The target is ribosome-binding factor A from Brachyspira: MSSHRILRVNENIKQILSTILLREIEDPRIKNNLVTITRIDTAKDLKEAKVYFVCLDPSKQNEVLNGLNSAKGVIFSYLRKQLTIRYVPNLTFYYDKTLMETNKVLSEIRSLDIKEDSQEEE

The starting design is a 65-residue minibinder: QTEAERRRYEEIRREVKRMLRKAREFKAAASSGSPSAKRLRRAIELVQRILQQELDIVEGILAEQ

Structure prediction before any mutation:
Amino acid sequence: MSSHRILRVNENIKQILSTILLREIEDPRIKNNLVTITRIDTAKDLKEAKVYFVCLDPSKQNEVLNGLNSAKGVIFSYLRKQLTIRYVPNLTFYYDKTLMETNKVLSEIRSLDIKEDSQEEE
Amino acid sequence: QTEAERRRYEEIRREVKRMLRKAREFKAAASSGSPSAKRLRRAIELVQRILQQELDIVEGILAEQ
């Protein structure tokens, strides 16, 4: 399979899977933590896909990972129903460590109520 | 889908929009040309892309109703 087709498969899975996690999965470790998929890496034979995620509260990363692993079968079932390609890869979930600085910013934004100051400096 | 589910999606939309507004304020505050400020602005930009992705998904779900 060409690299351009794999990239389109990755985008398709990312989009569908992101919706499944928000809409269909009732596990509170997933439902309460707004899980964002940042990258999909599908093997060329379409048998395996690495799914990288972050959560808006980075302190919950292990809780979310445990929830994703516990719900893997249900997630796969929904994914199989919604993909238009012939193969549905087995999923392996990873916390996206390459976005470590981004996670710090997310944590700061989530934890701080930054009030706008109407006083302007001239 | 139920009224409770719609309220949940609307709440998420509100929260994500609020976080996008805060991210813009953080980015504006990191205005210097220093290497550390540039790295911070890039991290904020990645956060904005993540939040925009979530907003697009939630708005798509709400539009189906």

The site includes a target helix running through K14, S18, L22 and R23, a loop and strand bearing L34, T36 and I37, and a helical stretch from E101 to D113, where acidic residues flank the hydrophobic V105, L106 and I109. The binder lays two helices across this surface. All structures and binding outcomes described here are computed, and none comes from an experiment. Each variant is built on, and compared with, the best design so far, termed the template.

## I12F+R39Y

Binding after I12F+R39Y is predicted to be weaker. In the template, I12 on helix 1 rests against target L34, while R39 on helix 2 only grazes target E101. The variant cannot be placed reliably on the target. Phenylalanine may be too bulky beside L34, but the effects of the two substitutions cannot be separated.

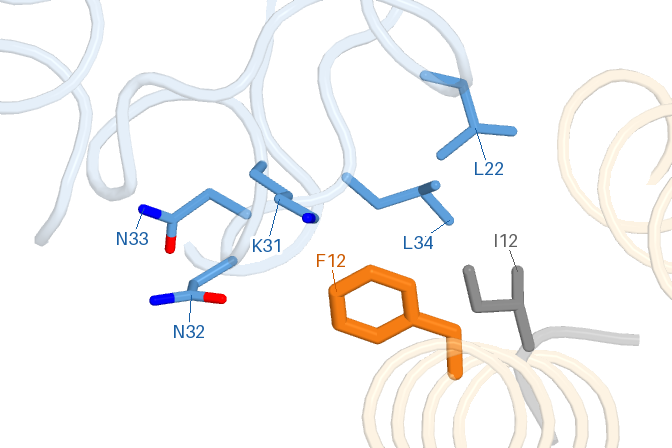
I12F near target L22, K31 and L34, with the old side chain in gray, the new one in orange and target residues in blue. In every panel, a dashed line is a polar contact in that particular model; some don't hold up in repeat predictions, and the text doesn't count them.

## E54T

E54T, placed in the template, leaves modelled binding about where it was. Like glutamate, threonine at this helix 2 position contacts target L34 and hydrogen-bonds to target T36, suggesting that these interactions do not require a charge. A tie leaves the template unchanged.

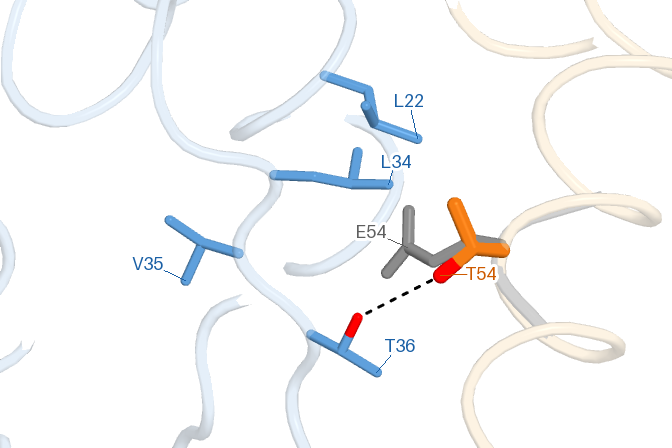
E54T beside target L34, V35 and T36.

## Q53S+I57Q

With Q53S+I57Q, predicted affinity is diminished. On helix 2, Q53 hydrogen-bonds to target K14 and the backbone of I37, while I57 lies against target S18 and T19. The variant has no dependable placement. Serine may be too short to keep those hydrogen bonds, although either substitution could be responsible.

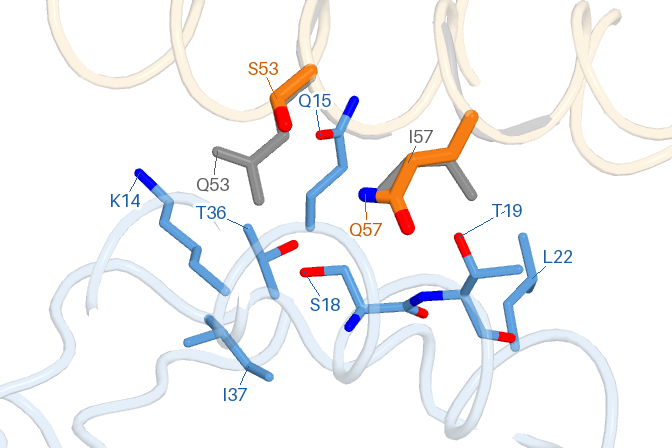
Q53S+I57Q laid onto the template's pose, near target K14, S18, T19 and I37.

## I61R+E64Y

Binding after I61R+E64Y is predicted to be far weaker. Binder I61 covers target T19, L22 and R23, and E64, just beyond helix 2, forms a salt bridge with R23. The new contacts are uncertain, but adding a positive charge beside R23 while removing its acidic partner is plausibly costly.

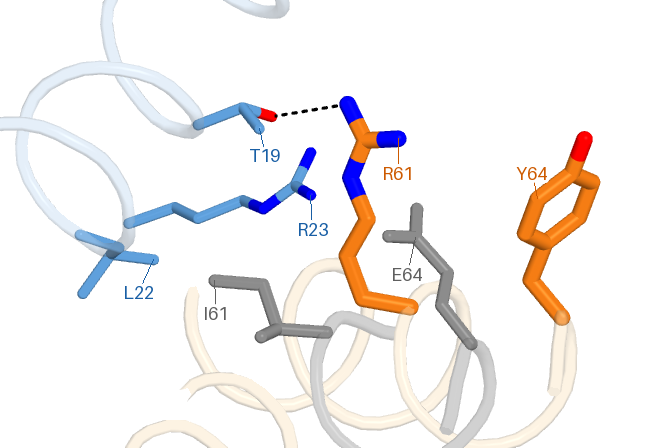
I61R+E64Y beside target T19, L22 and R23.

## E54V

E54V leaves computed binding essentially unchanged. Valine gives up the hydrogen bond to target T36 but packs against both L34 and T36, while binder V58 loses contact with target L22. The new packing may offset these losses.

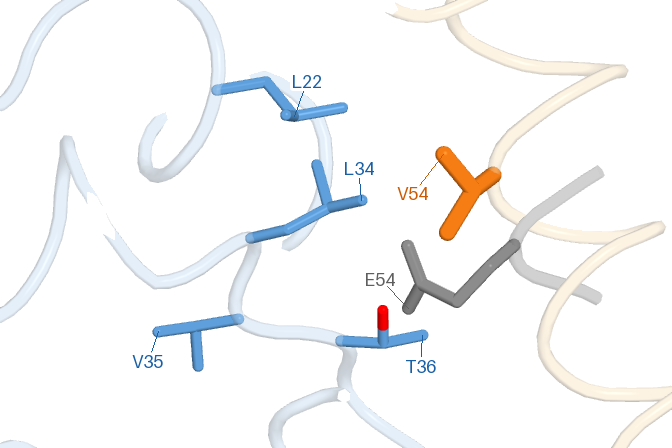
E54V near target L22, L34 and T36.

## I50T

With I50T, predicted affinity falls below the template's. I50, midway along helix 2, rests on target T36, and the variant yields no reliable complex. The smaller, more polar threonine probably covers this part of the strand less well.

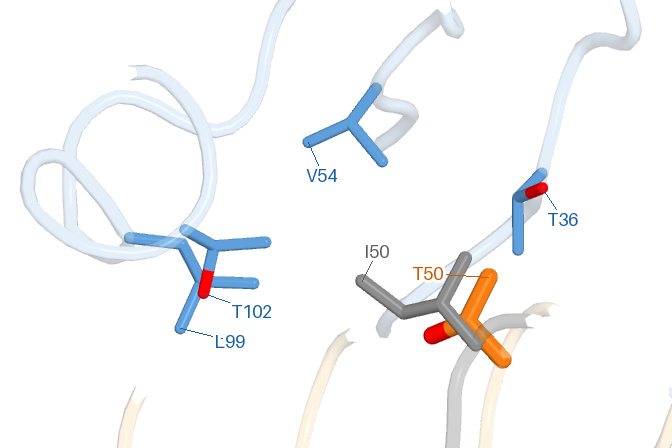
I50T among target T36, V54, L99 and T102.

## R8K

Binding after R8K is expected to be weaker. R8 on helix 1 lies against target K31 and hydrogen-bonds to the backbone of L22 and K31. Lysine's contacts are unresolved, but since it keeps the charge, the loss suggests a need for arginine's branched set of hydrogen-bond donors.

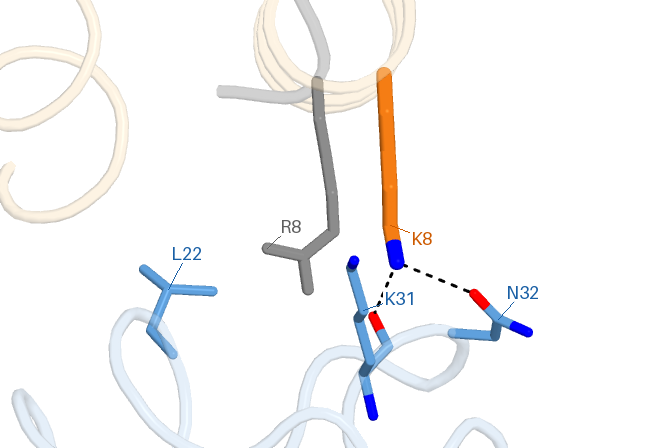
R8K beside target L22, K31 and N32.

## R8L+K22L

R8L+K22L shifts modelled binding unfavorably. Leucine can supply neither the hydrogen bonds of binder R8 nor the salt bridge from K22, also on helix 1, to target D113. No trustworthy pose emerges, and this variant alone cannot apportion the loss.

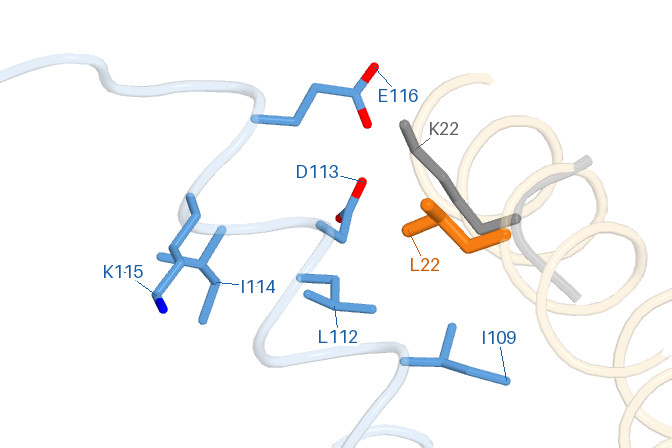
K22L near target I109, L112, D113 and E116.

## E54D

With E54D, predicted affinity improves. Aspartate keeps the contact with target L34 and the hydrogen bond to T36, and now also packs against T36, although binder V58 parts from target L22. The shorter acid may benefit from combining packing and hydrogen bonding at T36, where threonine and valine each offer only one. This variant becomes the template.

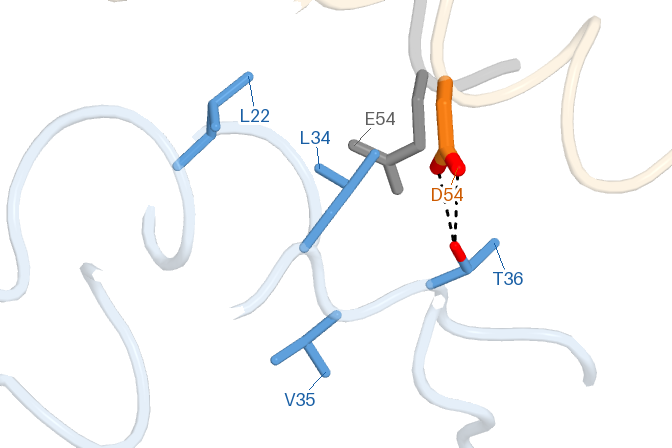
E54D beside target L34, V35 and T36.

## I61D

Binding after I61D is predicted to be far weaker. In the current template, I61 sits against target L22 and R23, whereas the variant has no credible placement. Although aspartate could in principle pair with R23, the position appears to need a hydrophobic side chain.

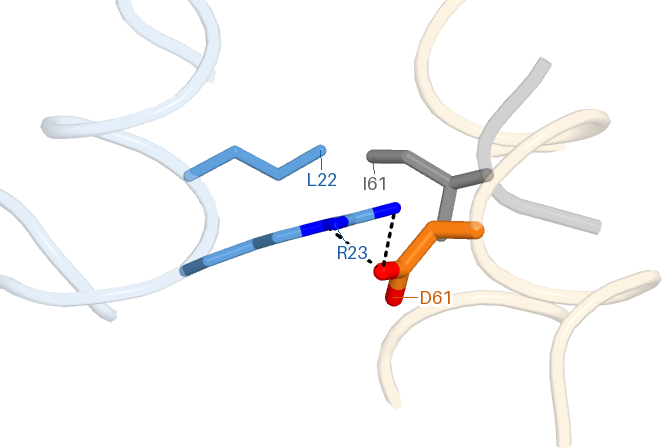
I61D beside target L22 and R23.

## A43S

A43S shifts computed binding favorably. Alanine on helix 2 packs against target E101, whereas serine only brushes E101, T102 and V105. Binder V58 also regains its contact with target L22, but the local contacts do not explain the gain. S43 joins D54 in the template.

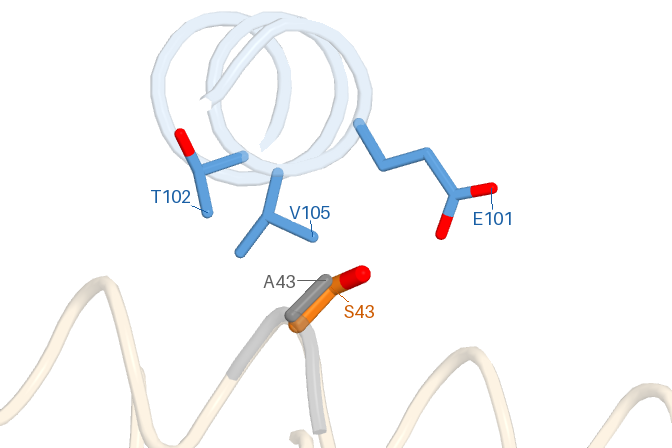
A43S near target E101, T102 and V105.

## K22F+L40M

With K22F+L40M, predicted affinity is reduced. Binder K22 by now only grazes target I109, while phenylalanine reaches I109, L112, D113 and E116. Position 40 on helix 2 scarcely meets target V105 with either side chain. Binder M19 gains contact with target D113, and binder R21 a salt bridge to target E116, so the added contacts do not account for the loss.

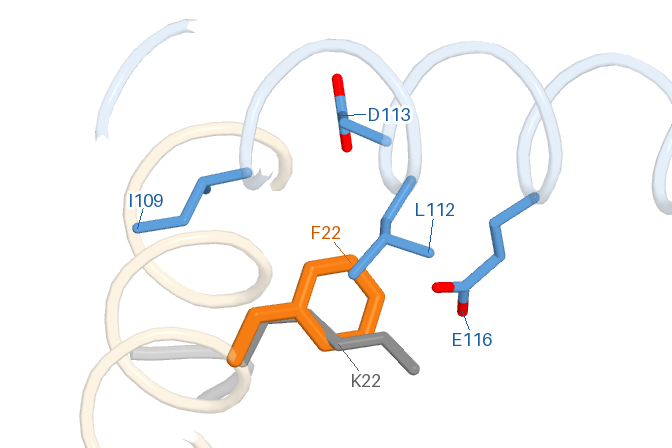
K22F, from the double substitution, near target I109, L112, D113 and E116.

## K22F

Binding after K22F alone is also predicted to be weaker. The same new contacts appear, showing that the loss does not require L40M. A bulky aromatic ring may be poorly suited to the surroundings of the acidic target residues D113 and E116.

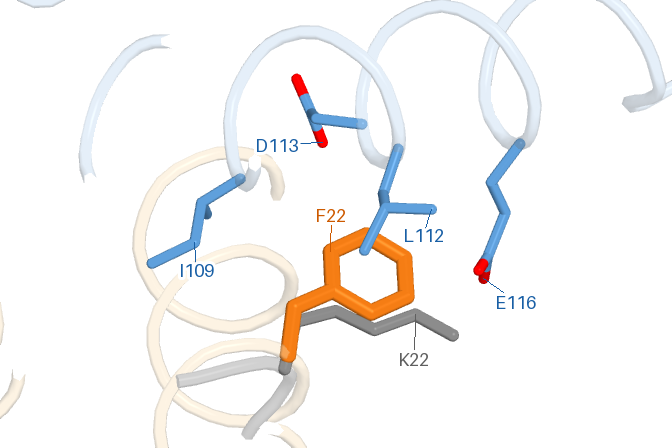
K22F beside target I109, L112, D113 and E116.

## K22L

K22L leaves modelled binding about where it was. Leucine lies against target L112 and D113, and binder M19 and R21 gain the same contacts as with phenylalanine. The template keeps K22, but its charge seems dispensable. This points to R8L as the likelier cause of the loss in R8L+K22L, though that template differed.

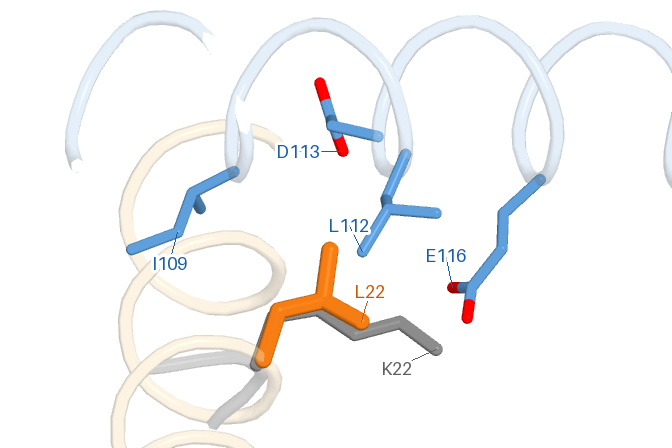
K22L beside target I109, L112, D113 and E116.

## Y9W

With Y9W, predicted affinity drops sharply. Y9 on helix 1 rests against target R23, and the variant cannot be positioned with confidence. Both rings can stack on arginine, so the size or shape of tryptophan may be the difficulty.

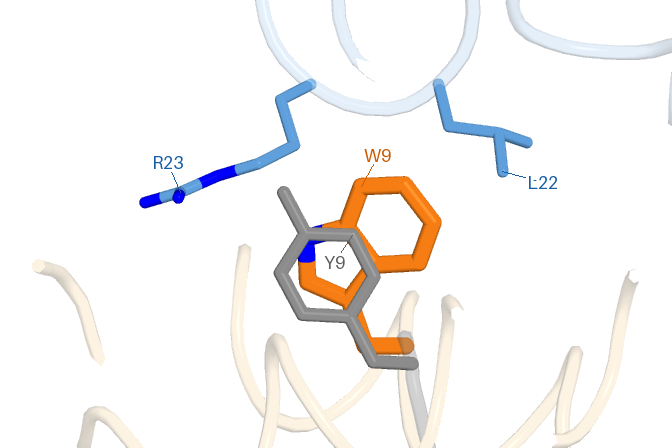
Y9W near target L22 and R23.

## F26R+I57T

Binding after F26R+I57T is predicted to be stronger. F26 on helix 1 contacts target V105, E108 and I109, while arginine settles against E108 and forms a salt bridge with it. At binder position 57, threonine keeps isoleucine's contact with target S18. Each substitution plausibly suits its polar neighbor better, but neither is tested alone. Both enter the template.

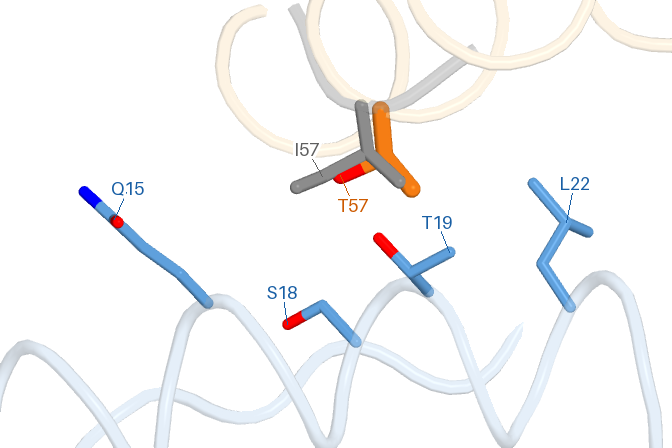
I57T near target Q15, S18, T19 and L22.

## S43A

S43A leaves computed binding much the same. Alanine again packs against target E101, replacing serine's marginal contacts with E101, T102 and V105. The earlier advantage of serine may therefore depend on the surrounding sequence. The template retains S43.

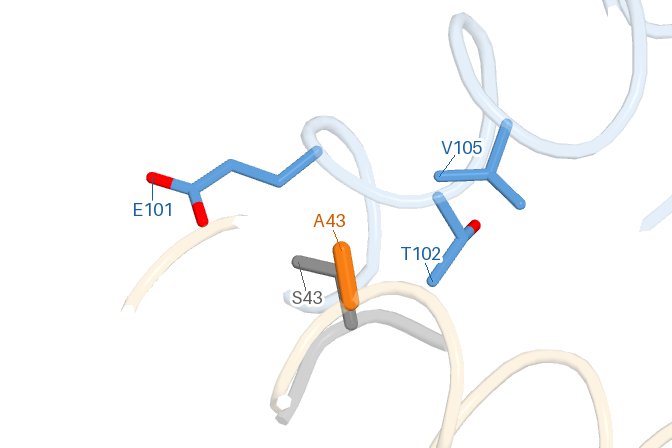
S43A beside target E101, T102 and V105.

## L46G

With L46G, predicted affinity is roughly retained. L46 on helix 2 lies against target L99 and T102, whereas glycine hardly reaches T102. Contact with target V105 passes from binder I44 to S43. The leucine's packing appears to contribute little, and the template stays as it is.

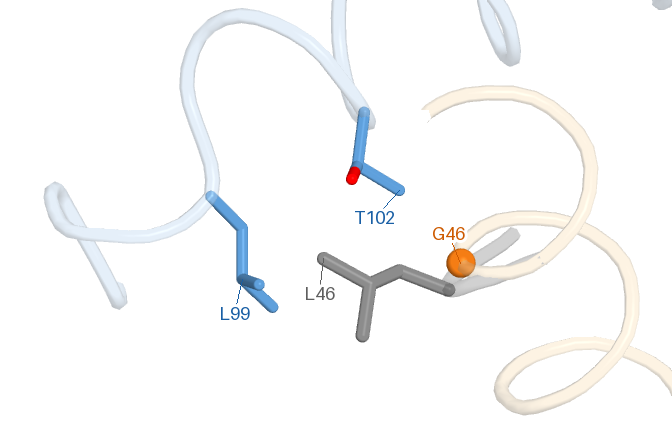
L46G near target L99 and T102.

## The resulting design

The best design carries F26R+A43S+E54D+I57T and is predicted to bind far more strongly than the starting design: QTEAERRRYEEIRREVKRMLRKARERKAAASSGSPSAKRLRRSIELVQRILQQDLDTVEGILAEQ

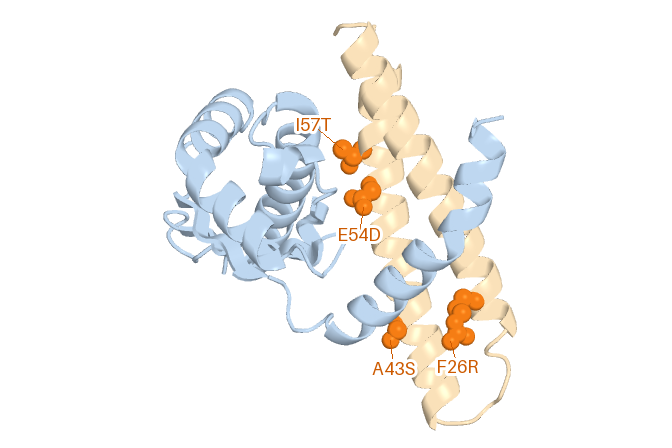
The whole final complex, with the target in pale blue, the binder in pale orange and side chains that differ from the start as orange spheres.

The predictions favor a binder anchored around target L22 and R23 and along the strand at T36. On helix 1, this means arginine at position 8 to hydrogen-bond to the target backbone, and tyrosine at 9 against R23. On helix 2, it means hydrophobic isoleucines at 50 and 61 and a short aspartate at 54. Evidence from paired substitutions alone also supports binder I12, Q53 and T57, along with E64 and R26 as salt-bridge partners for target R23 and E108.

Binder positions 43 and 46 are more tolerant, and position 22 accepts lysine or leucine. The predictions disfavor lysine at 8, tryptophan at 9, phenylalanine at 22, threonine at 50 and a charged residue at 61. Overall, they favor side chains matched in size and polarity to the target surface over those that merely touch more of it.